# Nanobody variants against a putative quinol monooxygenase

The target was a putative quinol monooxygenase from *Streptomyces hygroscopicus*.

Target sequence: MSHTYLQIIVDYQIESGAEQTVLEALAHLAADSRQEPGNLSYEFFRDVEDPLHVVVLERYTDDEAFAAHRASPHFATIATEQIIPHLTERVVRTFSSR

Starting nanobody, numbered sequentially along the chain: QVQLVESGGGLVQPGRSLRLSCAASGYTKNIPYEAWYRQAPGKQRELVASINYDGSEYYADSVKGRFTISRDNGKNTVYLQMNSLKPEDTAVYYCNVNDDRYWGQGTQVTVSS

A model of the two together, with the target as the first chain:
């Protein structure tokens, strides 16, 4: 059994006034993402020191699983259309568990 | 806005090598992920190789041992060294920086005797 997974850390900076819109969309994106065969976890957290900053922690079985996530209909309709337009910054970092 | 330009494709015989280049412009301050994809006629685009933020590399099973991805951070350029090419490697090759909004024209690789 392989112990390898891909860890994704996403930093959002939300446009002032869009906090609730982004957080509600994120809850839907998380729920849909957890149904993907290659998703191992999907969690998001609000920074207590900067309520416009959100960190998303995602794990996938491998890089192909993450590519499939980015190609999914729920990524397009929720992340691309409902979340990203309300962000002033979005940084995605990927790490192998190896 | 990020713009990606792929180059280095061509027509080669099986067993030969090609080196693809991807030059990124538009200066994103964080390019934390770079990857090569390919799309053969009638097939879906597939991930071939990637470099993660921590420098770790991923290769599809079909190319392991033959392809090598590398990055020159000083030039904002990622490379794909393709050795021992096979007819099944024939495809348009694209690079991507973990943002599905930015895809270029790609570069054609054709492996035929």
């Amino acid at each position: 059994m392989s112990h390898t997974y891909l860890q994704i850390i996403v930093d959002y900076q939300i446009e002032s006034g869009a906090e609730q819109t982004v957080l509600e969309a994120l809850a839907h994106l998380a729920a849909d993402s957890r149904q993907e065969p290659g998703n191992l976890s999907y969690e998001f957290f609000r920074d207590v020191e900067d309520p416009l900053h959100v960190v998303v922690l995602e794990r996938y079985t491998d890089d192909e699983a993450f590519a499939a996530h980015r190609a999914s209909p729920h990524f397009a309709t929720i992340a691309t259309e409902q979340i990203i337009p309300h962000l002033t910054e979005r940084v995605v970092r990927t790490f192998s568990s190896r | 806005q990020v713009q990606l330009v792929e180059s280095g494709g061509g027509l080669v015989q099986p067993g030969r090598s090609l080196r693809l280049s991807c030059a990124a412009s538009g200066y994103t301050k964080n390019i934390p992920y770079e990857a090569w994809y390919r799309q053969a006629p009638g097939k879906q685009r597939e991930l071939v190789a990637s470099i993660n933020y921590d420098g770790s590399e991923y290769y599809a099973d079909s190319v392991k041992g033959r392809f090598t991805i590398s990055r020159d951070n000083g030039k904002n350029t990622v490379y794909l060294q393709m050795n021992s090419l096979k007819p099944e490697d024939t495809a348009v090759y694209y690079c991507n920086v973990n943002d599905d909004r930015y895809w270029g024209q790609g570069t054609q690789v054709t492996v035929s005797s």

All structures and binding outcomes here were predicted from models of the complex, and none was measured.

## Y58H

The starting design was the first template. In its CDR2, Y58 lay against the target's helical residues D63 and E64 and hydrogen-bonded to E64. With histidine there, the variant scored far below the template and had no reliable docking. The shorter ring probably could not reach as the tyrosine hydroxyl had.

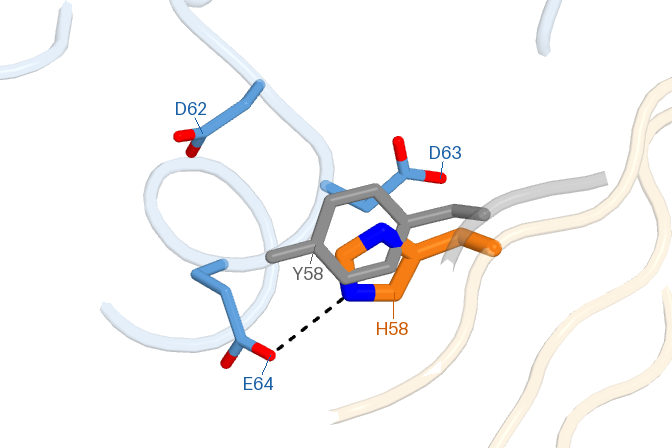
Y58H near target D62, D63 and E64, with the old side chain in gray, the new one in orange and target residues in blue. Throughout, dashed lines are the polar contacts of just the one model drawn; the text counts only contacts that most of the models share.

## Y58R

Arginine replaced the same tyrosine, which rested on D63 and E64. This variant also fell far below the template, and the model could not place it with confidence. A positive charge might seem to suit two carboxylates, but it apparently did not make up for the rigid ring.

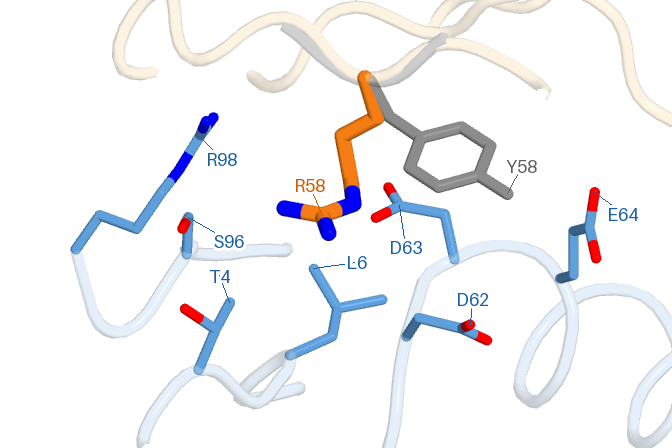
Y58R laid onto the template's pose, near target residues including D62, D63 and E64.

## P32K

In CDR1, the binder's P32 sat against V92 on a target strand. Changing it to lysine gave a score far below the template's. No dependable pose emerged. Lysine brought a charge to a nonpolar contact and removed proline's backbone restraint, and either could have mattered.

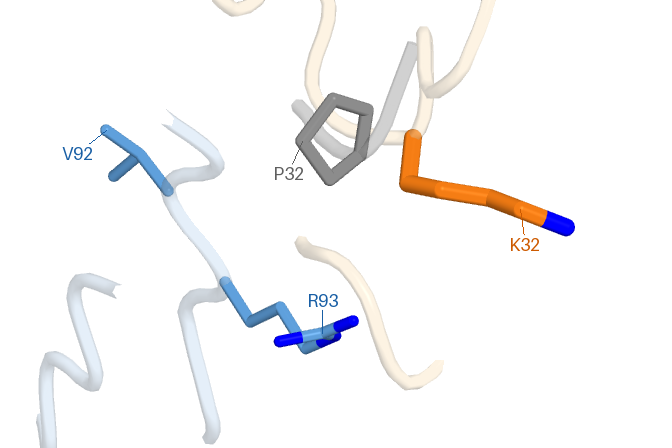
P32K beside target V92 and R93.

## Y58V

Valine took the place of the binder's Y58, with its ring against D63 and its hydrogen bond to E64. The variant scored far below the template, again without a settled pose. Taken together, the three substitutions suggested that this site needed tyrosine's combination of a broad ring and a far-reaching hydroxyl.

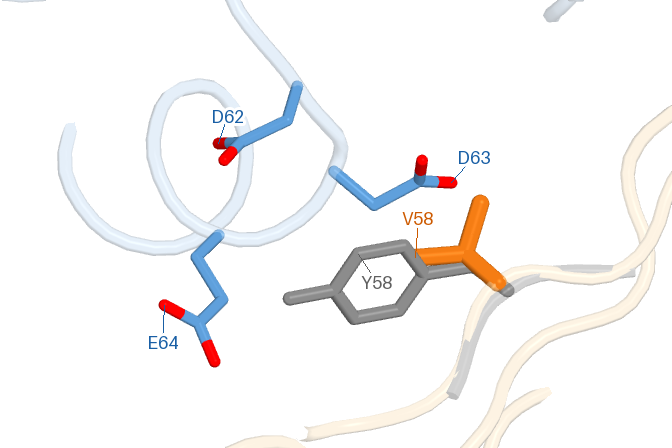
Y58V laid onto the template's pose, near target D62, D63 and E64.

## N96W

N96, in CDR3, hydrogen-bonded to R70 on the target helix. Tryptophan here put the variant far below the template, and its placement was uncertain. An indole can stack against arginine, but it cannot accept a hydrogen bond as the amide did, and it may have been too bulky.

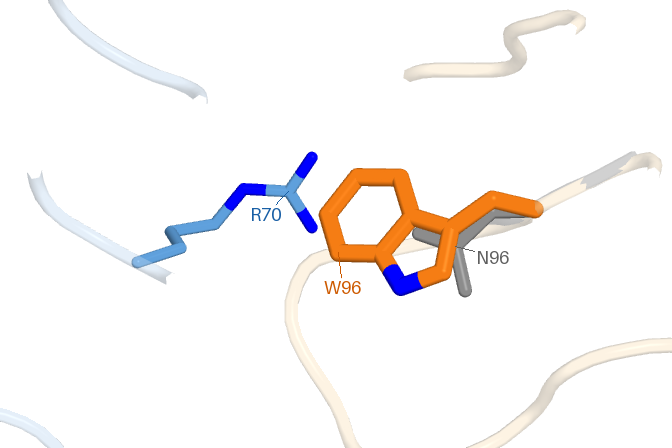
N96W laid onto the template's pose, beside target R70.

## D100G

Further along CDR3, D100 leaned on the target's R70 and formed a salt bridge with it. The glycine variant scored far below the template. The model found no convincing complex, plausibly because R70 had lost its counter-charge and the loop had become more flexible.

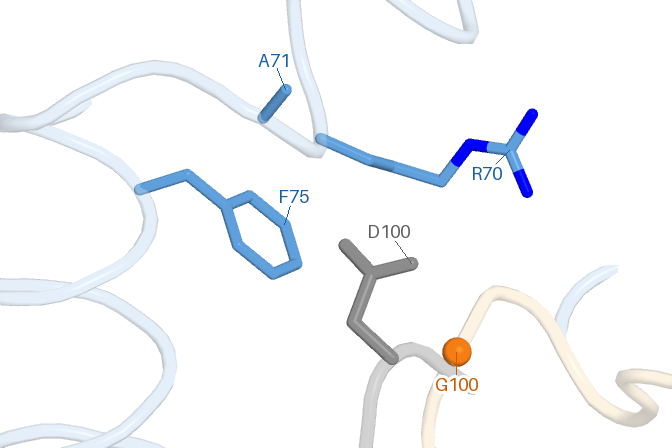
D100G near target R70, A71 and F75.

## R101Y

The neighboring CDR3 residue, R101, only grazed the target's I84. Tyrosine in its place scored below the template, with no trustworthy pose. So faint a contact did not explain the drop.

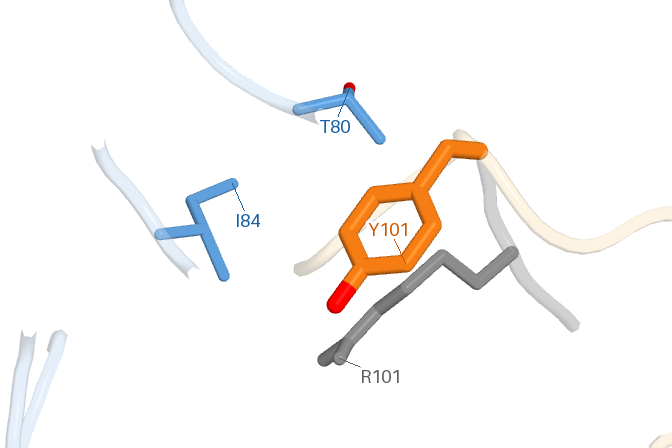
R101Y near target T80 and I84.

## N98L

N98 of CDR3 hydrogen-bonded to the target's R70 and touched both R70 and V92. Leucine, similar in size but nonpolar, left the variant far below the template. The binder was no longer docked reliably, which suggested that the amide's hydrogen bond mattered more than extra hydrophobic surface near V92.

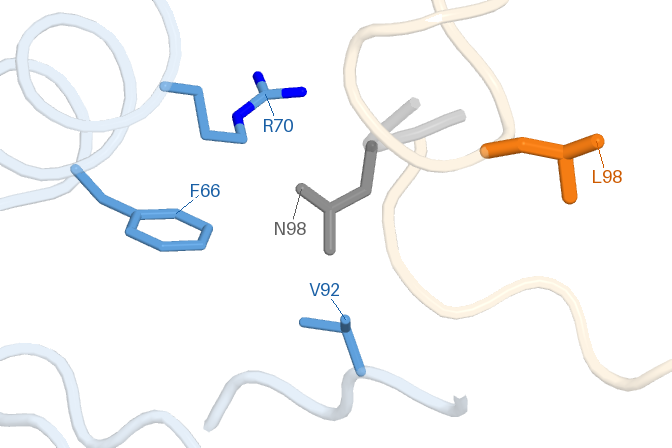
N98L laid onto the template's pose, near target F66, R70 and V92.

## S56T

S56, in CDR2, made only glancing contact with the target's S96. With threonine, the score fell far below the template's and the pose became uncertain. The contacts gave no clear reason why one added methyl group should cost so much.

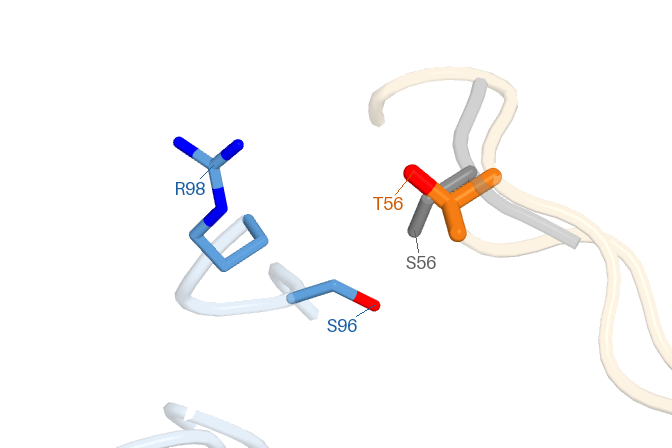
S56T near target S96 and R98.

## N98Q

Glutamine lengthened the binder's N98, which met R70 and V92, by one methylene. The variant scored below the template, though less severely than N98L had. It too lacked a dependable pose. Keeping the amide may have helped, but asparagine's shorter reach seemed to fit R70 best.

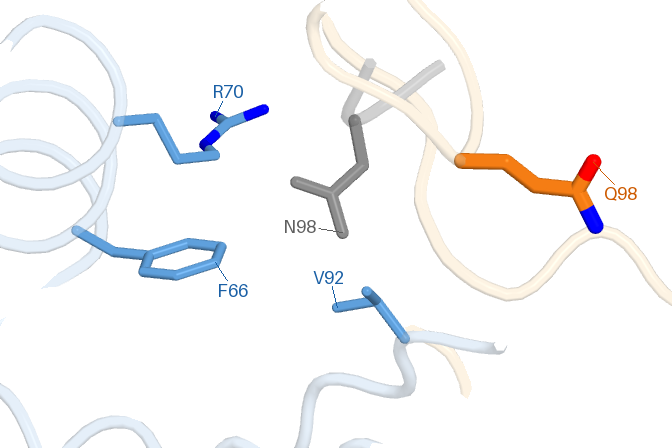
N98Q near target F66, R70 and V92.

## Y53T

In CDR2, Y53 lay against R93 and F95 of the target strand, while its backbone hydrogen-bonded to the backbone of T94. The threonine variant scored above the template and became the new one.

T53 kept those contacts and also settled against T94. Its hydroxyl bonded to the T94 backbone, and its own backbone gained a bond to the T94 side chain. A small, β-branched residue favors an extended conformation, and this one probably suited the strand because it could join in the hydrogen bonding at close range.

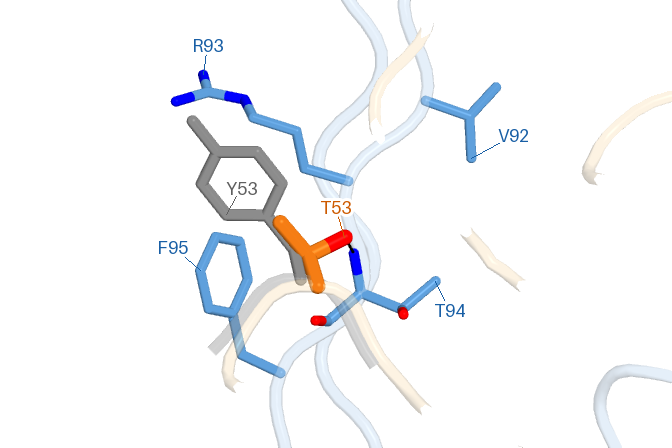
Y53T along target V92, R93, T94 and F95.

## Y33D

In the template carrying Y53T, the CDR1 residue Y33 contacted the target's R70 and T94. Aspartate there scored far below the template, and no credible pose was found. The change removed a large contact surface and may have left an uncompensated negative charge near the target's D63.

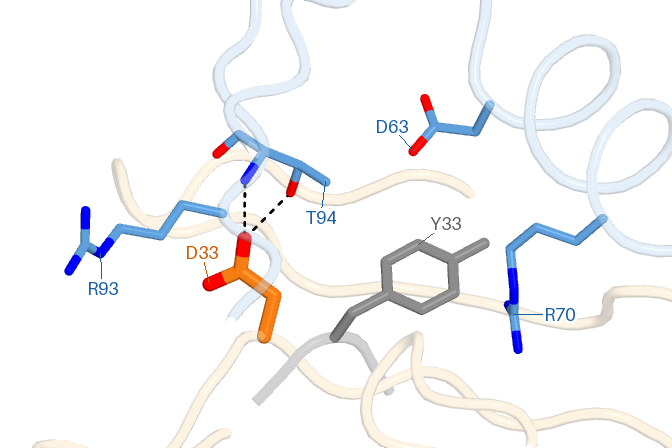
Y33D near target D63, R70, R93 and T94.

## N52R

N52, in CDR2, hydrogen-bonded to the target's D63 and T94 and rested against T94. Arginine lifted the score above the template's, and this variant was carried forward as the template, now Y53T+N52R.

R52 formed a salt bridge with D63, stayed against T94 and reached the target's L6. Elsewhere, the binder's D54 gained a backbone hydrogen bond with T94 and a bond to S96, and N98 closed up against R70. Arginine likely fitted because its long side chain could lie on the strands while its charged tip met the helix.

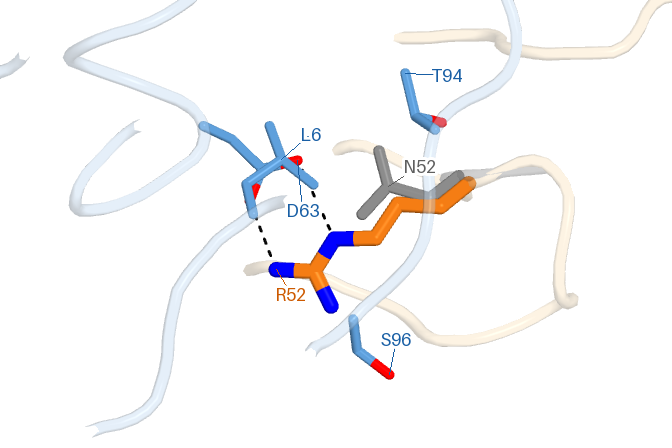
N52R among target L6, D63, T94 and S96.

## P32Y

By this point the binder's P32 only brushed the target's V92 and T94. Replacing it with tyrosine gave a variant far below the template. The binder adopted a different pose, with Y32 against the target's T88, E89 and R90. As with lysine, losing proline may have altered the shape of CDR1, and the new contacts evidently did not compensate.

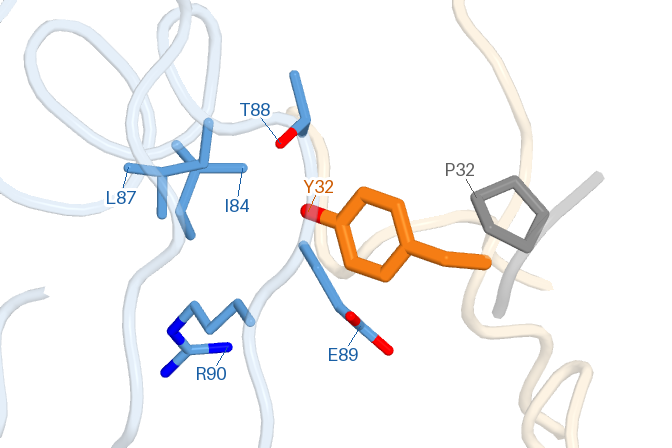
P32Y, with the old binder laid onto the variant's pose, near target I84, L87, T88, E89 and R90.

## S50N

S50, in CDR2, hydrogen-bonded to the target's D63. The asparagine variant scored about level with the template, which stayed as it was.

N50 kept the bond and pressed against D63, and the binder's Y33 gained a hydrogen bond to R70. However, the binder's L47, Y58 and N98 lost their packing against E64, D62 and R70, respectively. The gains and losses appeared to cancel.

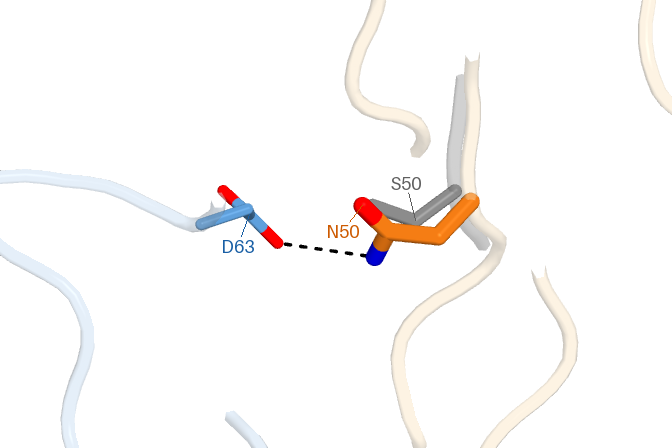
S50N beside target D63.

## Y33D with R52 present

Aspartate again replaced the binder's Y33, which in the Y53T+N52R template lay against the target's T94. This time the variant scored above the template, and it became the new template.

D33 stayed against T94 and hydrogen-bonded to it. The gain came despite the loss of the S50 bond to D63 and the D54 backbone bond to T94, and despite the binder's R101 moving near the like-charged R90 of the target. The two Y33D variants differed only by N52R, so the benefit depended on that change. R52 plausibly offset the negative charges of the binder's D33 and the target's D63, letting the short carboxylate serve as a partner for T94.

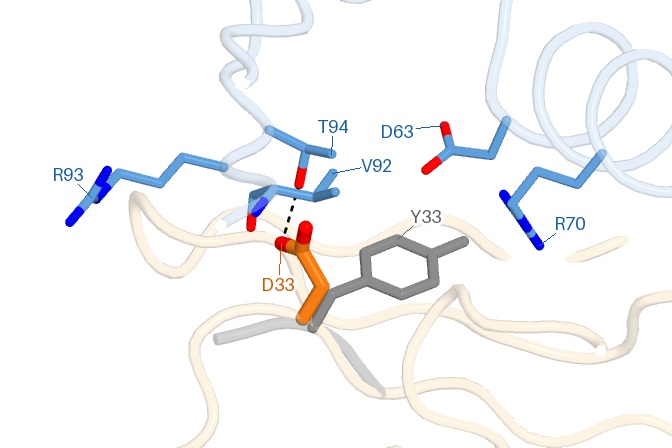
Y33D near target D63, R70, V92, R93 and T94.

## P32I

In the updated template, the binder's P32 had no persistent contact with the target. Isoleucine there scored far below the template and could not be docked with confidence. Charged, aromatic and aliphatic replacements had now all fared badly, which pointed to proline shaping CDR1 more than supplying a contact.

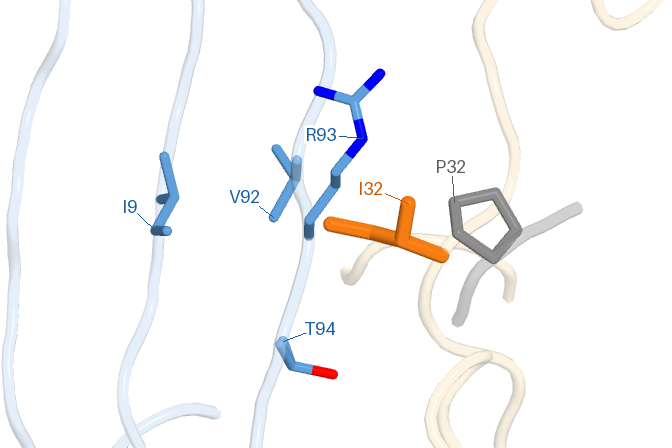
P32I laid onto the template's pose, near target I9, V92, R93 and T94.

## D33W

Tryptophan replaced the binder's D33, which touched and hydrogen-bonded to T94. The score came in below the template's, so aspartate was kept.

W33 lay against R70 and T94 but made no hydrogen bond to T94. The S50 bond to D63 returned and R101 was no longer close to R90, yet neither was enough. With R52 present, a short, charged acceptor seemed to suit this position better than either aromatic ring.

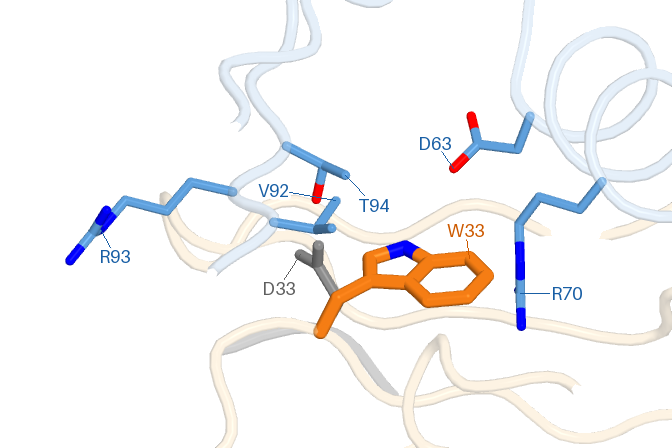
D33W near target D63, R70, V92, R93 and T94.

## The resulting design

The best design was Y33D+N52R+Y53T. It scored far above the starting nanobody, and its interface was predicted with confidence.

Final sequence: QVQLVESGGGLVQPGRSLRLSCAASGYTKNIPDEAWYRQAPGKQRELVASIRTDGSEYYADSVKGRFTISRDNGKNTVYLQMNSLKPEDTAVYYCNVNDDRYWGQGTQVTVSS

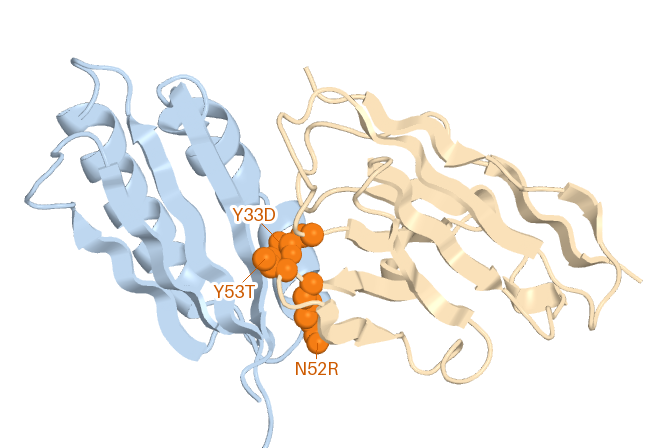
The whole final complex, with the target in pale blue, the binder in pale orange and the side chains that differ from the start as orange spheres.

## What the predictions favor against this target

The modeled interface rested on the target strand from R93 to S96 and the helix bearing D63, E64 and R70. Along the strand, the predictions favored short polar binder residues: T53 and D33 bonded to T94, and D54 lay against F95 and bonded to the S96 backbone. Arginine at binder position 52 linked strand and helix through its salt bridge with D63, and aspartate at 33 was favored only in its company.

On the helix, D63 and E64 were best covered by the binder's Y58, alongside framework L47, while position 50 accepted either serine or asparagine. The target's R70 called for oxygen-bearing partners, supplied by the binder's D100, N98 and framework Y37.

The predictions argued against replacing Y58, removing the charge at 100, putting a longer or nonpolar residue at 98, or placing tryptophan at 96 or 33. They also favored leaving the binder's P32, S56 and R101 alone: each had little contact with the target, yet every change tried at those positions scored below the template.